Side-chain changes in an antibody Fv against an Actinomycetes thioesterase domain-containing protein

Our target is a thioesterase domain-containing protein from Actinomycetes: MWADDRASRDLGMEATTVEVDHAVVRMTVTDSMVNGHAIAHGGFIFTLADSAFALACNSRGQLTVAAGADVAFVTSARLGDVLVADARQRTTYGRSGITDVTVTRESDGAVVAEFRGRSRSLPPR

Our starting Fv, numbered sequentially along each chain, is: VH: EVQLVQSGAEVKKPGSSVKVSCKASGGAFNLYDFSWVRQAPGQGLEWMGGIIPLYGTANYAQKFQGRVTITADESTSTAYMELSSLRSEDTAVYYCARSVLLFGYSSFKSWGQGTLVTVSS VL: NFMLTQPHSVSESPGKTVTISCTRSSGSIGRYGAYWYQQRPGSAPTTVIYRNNKRASGVPDRFSGSIDSSSNSASLTISGLKTEDEADYYCQSYDSSLDVVVFGGGTKLTVL

In silico complex, binder last:
């Protein structure tokens, strides 16, 4: 599962906050992420939010996987924008959890996306 | 903000073992990967191995395979490195270093202060 | 495994620019990543550059990192050289397929 985190590394993500129930990840929008109008494809924004979600929901030490997610794309992101995904685990109930991620543009604080992840912890090994 | 505090210096005899601790504060312990890096006097940095506490897996550089054991204890937020069958050439400063899980061992953003281990015959 | 090769020492005058090279023997250094650490005498290493060209928090703009794909090398460039830059500098790279971290041999920077 986490062996696939090469995508986060290869996309140039940087974790700036790594706390219990709270993770912040930064990513700069690069040439490879944009269309011909220098607008970032939503899949890269989703991947950023998902990486921050994964950190937040795994922060309590029990291996936890995504069970589903919803995203709303609010504002487009452009080449050179620095995107900040702020993930906060809101609640856990049994082996399930809910984590919200807000993606903003660092330069002006504009909300780029809102993301809600549903997680499920795996049984102890 | 994030601090790694290591155990104190040790003097050991050849053939014995040493266990160095690295207590982490700040951040969520299981979301970090911990590495051990040593530096012999006047020499460069040498990666010994690391552990991913969330997965419970450790990896070792081939040179140290069979002599090093790296472990982690979440309840105390402490990583450990034990090196056995000590020789005089194991005299070095031993550092712990921490990276965020998503990036593997590749971005050591925090370093411990180092632990001098002296092996004298 | 792979090797990272650095010059043993470099020197330059205050105010000038110095470049420290790091050549990777196999596998793309740009793709696997290049990382740079500064170590002053008696101190633990500190991160200067991560992910090829990104400065760590608190590192002055005069430090920069770059990749040359044709020579499979990374470079640390320090412009406006100051006496406090005198230190040992290590490059580091990673191979996720082997779970291996490798450091270069280190470069002693002398500011004359």
């Amino acid at each position: 599962m986490w062996a696939d985190d090469r995508a986060s590394r290869d996309l140039g993500m940087e974790a700036t906050t790594v706390e219990v129930d709270h993770a912040v990840v930064r990513m700069t929008v690069t040439d490879s992420m944009v269309n011909g109008h220098a607008i970032a494809h939503g899949g890269f924004i989703f991947t950023l939010a998902d990486s921050a979600f994964a950190l937040a929901c795994n922060s309590r030490g029990q291996l936890t996987v995504a069970a589903g997610a919803d995203v709303a794309f609010v504002t487009s992101a452009r080449l050179g924008d620095v995107l900040v995904a702020d993930a906060r685990q809101r609640t856990t109930y049994g082996r399930s959890g809910i984590t919200d991620v807000t993606v903003t543009r660092e330069s002006d604080g504009a909300v780029v996306a809102e993301f809600r992840g549903r997680s499920r912890s795996l049984p102890p090994r | 903000e994030v601090q790694l505090v290591q155990s104190g210096a040790e003097v050991k005899k050849p053939g014995s073992s040493v266990k160095v601790s690295c207590k982490a504060s700040g951040g969520a312990f299981n979301l970090y990967d911990f590495s051990w890096v040593r530096q012999a006097p006047g020499q460069g940095l040498e990666w010994m191995g690391g552990i991913i506490p969330l997965y419970g897996t450790a990896n070792y550089a081939q040179k140290f395979q069979g002599r090093v054991t790296i472990t982690a204890d979440e309840s105390t937020s402490t990583a450990y490195m034990e090196l056995s069958s000590l020789r005089s050439e194991d005299t070095a400063v031993y550092y712990c270093a921490r990276s965020v899980l998503l990036f593997g061992y590749s971005s050591f953003k925090s370093w411990g202060q180092g632990t001098l281990v002296t092996v004298s015959s | 495994n792979f090797m990272l090769t650095q010059p043993h020492s470099v020197s330059e005058s205050p105010g000038k620019t110095v470049t420290i090279s790091c050549t990777r023997s196999s596998g793309s250094i740009g793709r696997y990543g290049a990382y740079w650490y500064q170590q002053r005498p008696g101190s633990a290493p500190t991160t200067v550059i991560y992910r090829n060209n990104k400065r760590a928090s608190g590192v002055p703009d005069r430090f920069s990192g770059s990749i040359d794909s044709s020579s499979n090398s990374a470079s640390l460039t320090i412009s406006g050289l100051k006496t406090e830059d005198e230190a040992d500098y290590y490059c580091q790279s990673y191979d996720s397929s082997l779970d291996v971290v490798v450091f270069g041999g280190g470069t002693k920077l002398t500011v004359l």

Every structure and binding effect here is predicted, and nothing has been measured.

We begin with heavy-chain A28S and L102G. This mutant is predicted to bind far worse than the starting design, which remains our baseline. Heavy-chain A28 normally shares a backbone hydrogen bond with target V18, while L102 rests against target W2, D5, S51 and L55. Glycine removes that hydrophobic side chain, a plausible cost, but the mutant cannot be placed reliably on the target, and either replacement could be responsible.

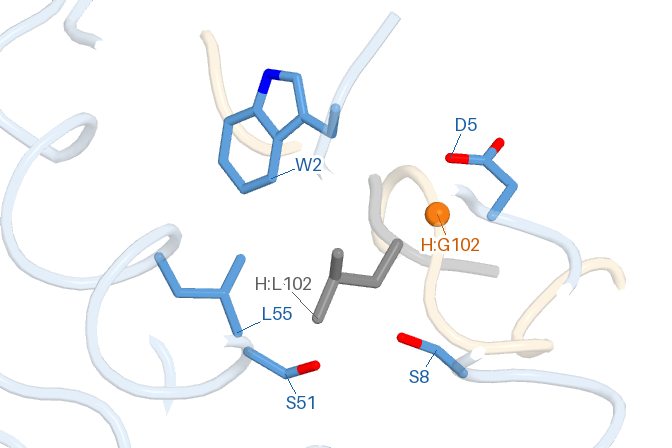
Heavy-chain L102G, with the old side chain in gray, the new residue in orange, and target W2, D5, S8, S51 and L55 in blue. The close-ups each come from a single predicted structure, whose polar contacts are dashed; the discussion ignores those that don't recur across predictions.

Next come heavy-chain V100L and S107D with light-chain D99N. The mutant is predicted to bind better and becomes the baseline. Where valine reaches only target V18, the longer leucine also reaches L55, extending a hydrophobic contact. Heavy-chain D107 makes no lasting contact, light-chain N99 just grazes target A3, and light-chain S96 loses its hydrogen bond to target R6. Leucine offers the simplest explanation, though it is never tested alone.

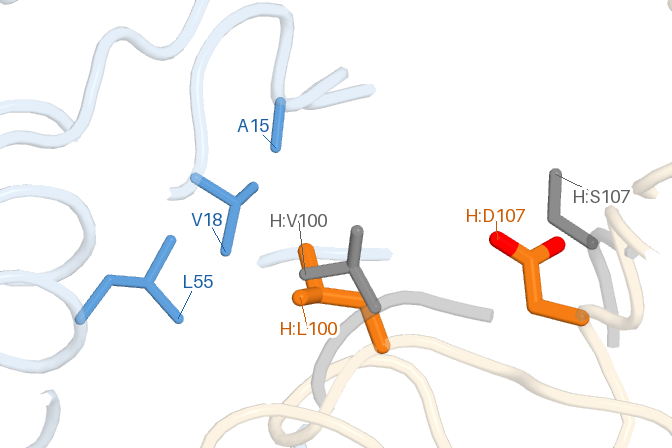
Heavy-chain V100L and S107D, with target A15, V18 and L55.

Now take heavy-chain N30D with light-chain N99Y. Predicted binding is far worse, so we keep neither. Heavy-chain N30 lies against target G61, and aspartate would bring a charge to that loop, while tyrosine adds bulk near target A3. Without a dependable model of the complex, we cannot say which matters.

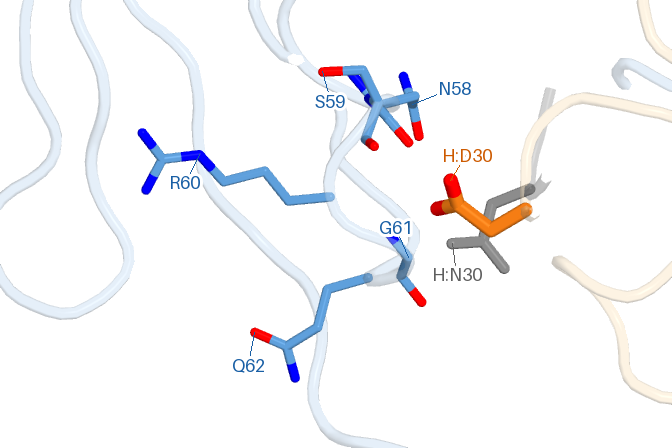
Heavy-chain N30D beside target N58 through Q62.

Heavy-chain N30D appears again, with light-chain Y32N and R51K. This too is predicted to bind far worse, with no trustworthy placement, and the baseline stands. Light-chain Y32 only brushes target R6 and R9, but light-chain R51 lies along target R9, hydrogen-bonds to the M13 backbone and forms a salt bridge with E14. Lysine keeps the charge but may not reproduce that network. Suspicion also falls on N30D, shared with the previous mutant.

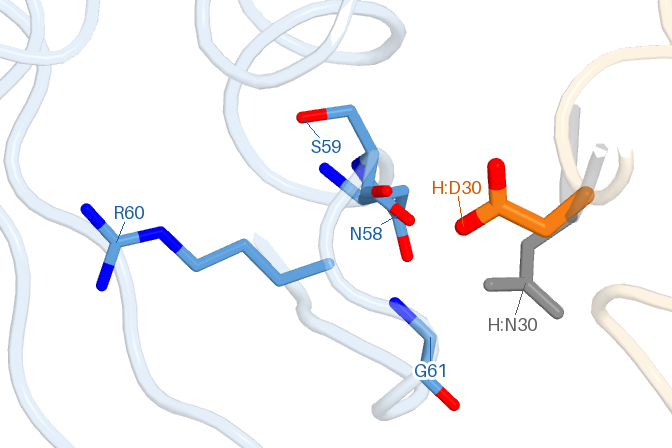
Heavy-chain N30D near target N58 through G61, with the mutant laid onto the earlier pose.

Heavy-chain N59Y and Y105P together are predicted to bind better, and both join the baseline. Neither position holds a steady target contact before or after. Elsewhere, heavy-chain L102 gains target S8 and heavy-chain A28 loses target E19. Proline may stiffen CDR-H3, but the contacts do not settle the reason.

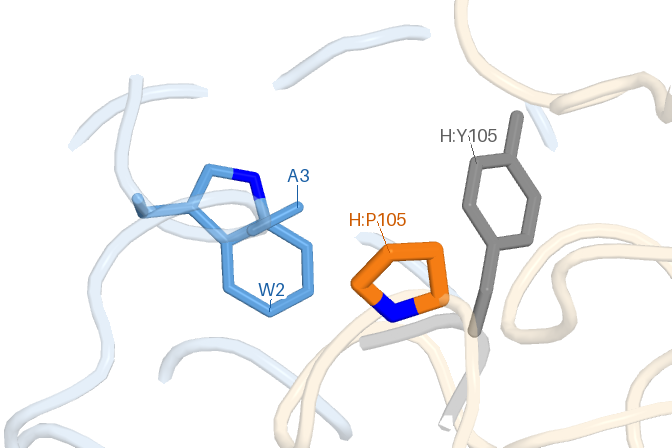
Heavy-chain Y105P, with target W2 and A3.

Light-chain G30P, on its own, is predicted to bind about the same and is not kept. Neither glycine nor proline engages the target here, and the heavy chain trades some contacts for others.

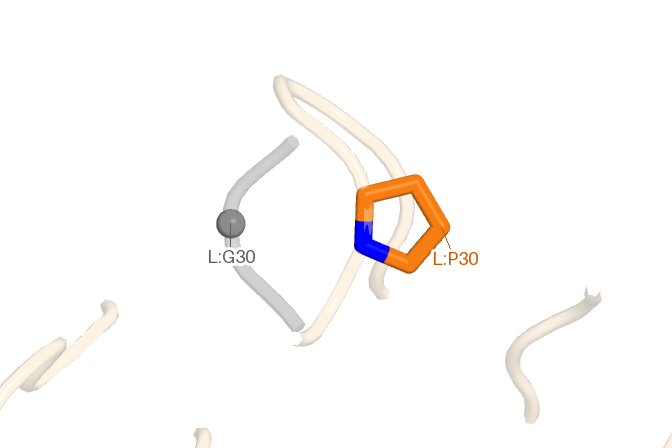
Light-chain G30P, with the old binder laid onto the new pose.

With heavy-chain Y55S and light-chain V100A, predicted binding is essentially unchanged, and the baseline stays. Tyrosine leans on target L63, whereas the small serine only skims target R125. Light-chain position 100 has no stable contact either way. In this setting, the ring seems dispensable.

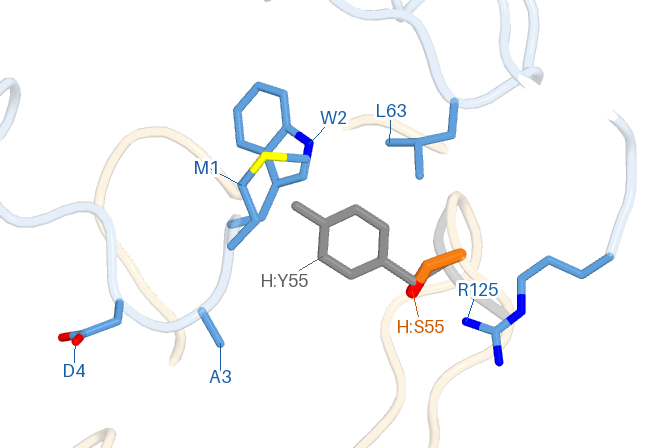
Heavy-chain Y55S, with target M1 through D4, L63 and R125.

Consider light-chain N52E alone. It is predicted to bind better, and we carry it forward. Asparagine has no steady partner, but glutamate, longer and negatively charged, forms a salt bridge with target R9. That pairing probably explains the gain, even though light-chain Y32 loses a backbone hydrogen bond to the same arginine.

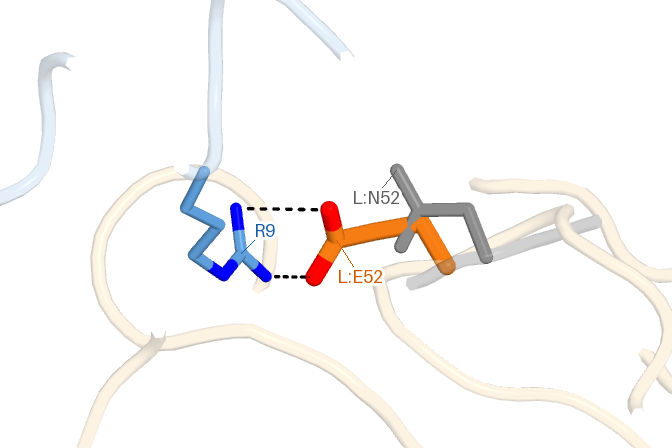
Light-chain N52E and target R9.

The next mutant combines heavy-chain Y55N and L102Y with light-chain S97D. It is predicted to bind far worse and is dropped. Heavy-chain L102 fits against target S8, S51 and L55; tyrosine keeps L55 but exchanges the serines for W2, and heavy-chain L100 loses target L55. Perhaps the ring is too large for this spot. However, heavy-chain Y55N also gives up target M1 and L63, so the blame may be shared. Light-chain position 97 stays unengaged.

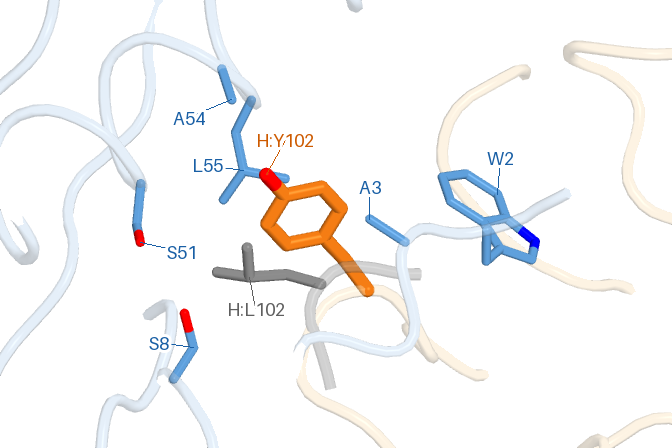
Heavy-chain L102Y among target W2, S8, S51 and L55.

We return to heavy-chain Y55S and light-chain V100A, now on the baseline carrying light-chain E52. This time the pair is predicted to bind worse, and we leave it out. Here the tyrosine touches target M1 as well as L63, so serine, again just brushing target R125, may be giving up more. The same replacements can fare differently in different backgrounds.

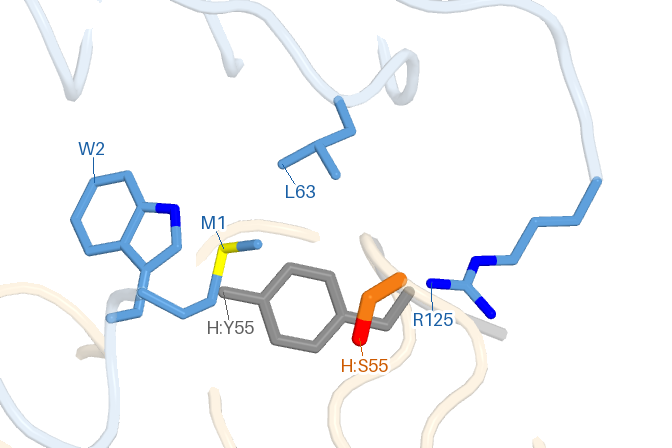
Heavy-chain Y55S, with target M1, W2, L63 and R125.

We also revisit light-chain G30P, paired with heavy-chain D33A. Predicted binding is better, giving a new baseline. At light-chain position 30, a glancing contact with target R6 becomes a backbone hydrogen bond, perhaps because proline restrains the loop. Heavy-chain position 33 has no persistent contact, although removing its charge could matter indirectly. Since proline alone was neutral on an earlier baseline, we cannot assign the credit.

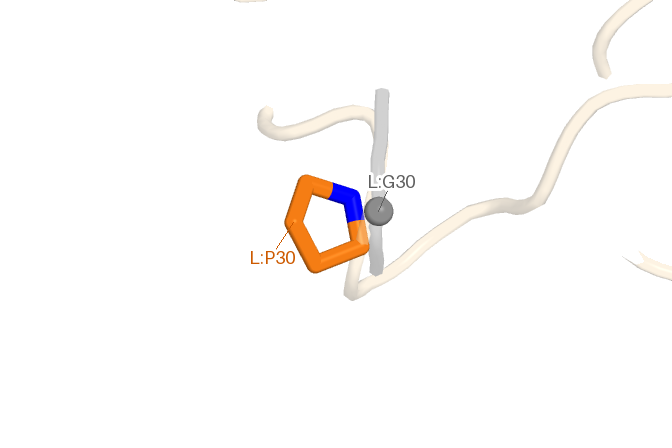
A close view of light-chain G30P.

Heavy-chain F103Y adds a single hydroxyl group. The mutant is predicted to bind far worse, so phenylalanine stays. Its ring nestles among target S8, R9, M13, E14 and A15. Tyrosine hydrogen-bonds to the A15 backbone but otherwise retains only E14. Heavy-chain L102 also loses target S51, and light-chain P30 its bond to target R6. The site apparently cannot accommodate the polar hydroxyl without disturbing the fit.

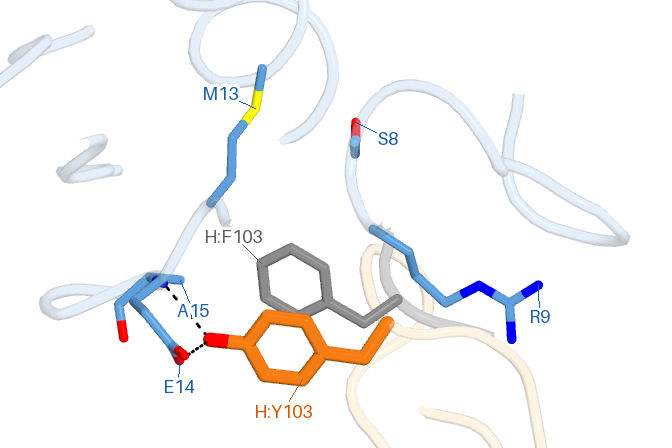
Heavy-chain F103Y, with target S8, R9, M13, E14 and A15.

Heavy-chain S35Y is predicted to bind worse and is set aside. Neither residue steadily touches the target, so contacts offer no explanation. The larger side chain may crowd the antibody's own loops.

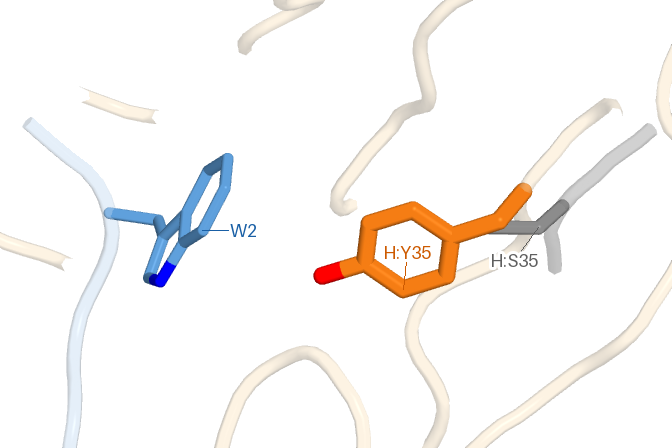
Heavy-chain S35Y and target W2.

Heavy-chain Y32K with light-chain N99T gives far worse predicted binding, and the baseline holds. Heavy-chain Y32 covers target V18, a hydrophobic partner poorly suited to charged lysine, while light-chain N99 has no regular contact. That points toward Y32K, but only tentatively, since the replacements come together and the mutant's placement is uncertain.

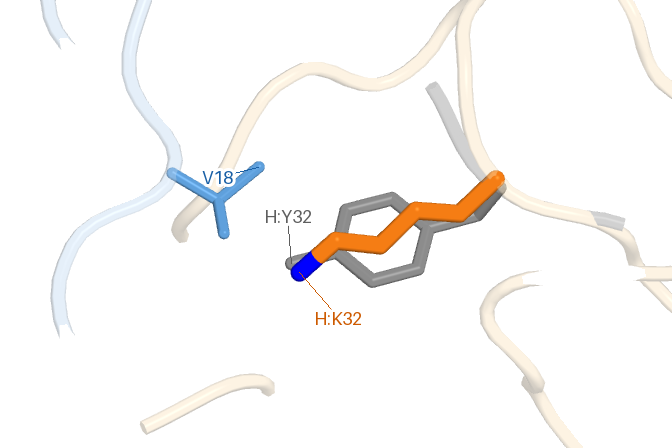
Heavy-chain Y32K near target V18, with the mutant laid onto the earlier pose.

Our best design therefore carries heavy-chain D33A, N59Y, V100L, Y105P and S107D, with light-chain G30P, N52E and D99N. It is predicted to bind far better than the start, through a confidently modelled interface.

Its sequence is: VH: EVQLVQSGAEVKKPGSSVKVSCKASGGAFNLYAFSWVRQAPGQGLEWMGGIIPLYGTAYYAQKFQGRVTITADESTSTAYMELSSLRSEDTAVYYCARSLLLFGPSDFKSWGQGTLVTVSS VL: NFMLTQPHSVSESPGKTVTISCTRSSGSIPRYGAYWYQQRPGSAPTTVIYRENKRASGVPDRFSGSIDSSSNSASLTISGLKTEDEADYYCQSYDSSLNVVVFGGGTKLTVL

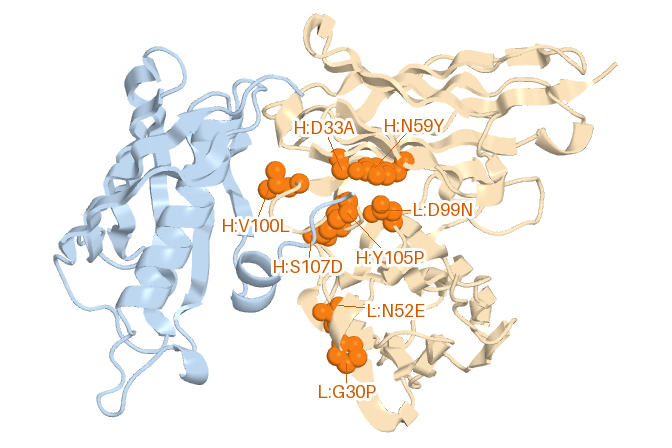
The final complex, with the target pale blue, the binder pale orange and side chains that differ from the start as orange spheres.

So what does this target want? The predictions favor hydrophobic heavy-chain side chains over target V18 and L55, supplied by L31, Y32, L100 and L102, with heavy-chain F103 between the target's S8 and R9 and its M13 through A15. They favor keeping heavy-chain A28, bonded to the target V18 backbone, and heavy-chain N30, L54 and Y55 along the target loop from G61 to L63.

From the light chain they favor polar partners: E52 for target R9, R51 and Y50 for target E14, and backbone bonds from P30 and R31 to target R6. They argue most directly against tyrosine at heavy-chain 103 or 35. With less certainty, because these come in combinations, they disfavor glycine or tyrosine at heavy-chain 102, aspartate at heavy-chain 30, lysine at heavy-chain 32 or light-chain 51, and, in the later background, small polar residues at heavy-chain 55.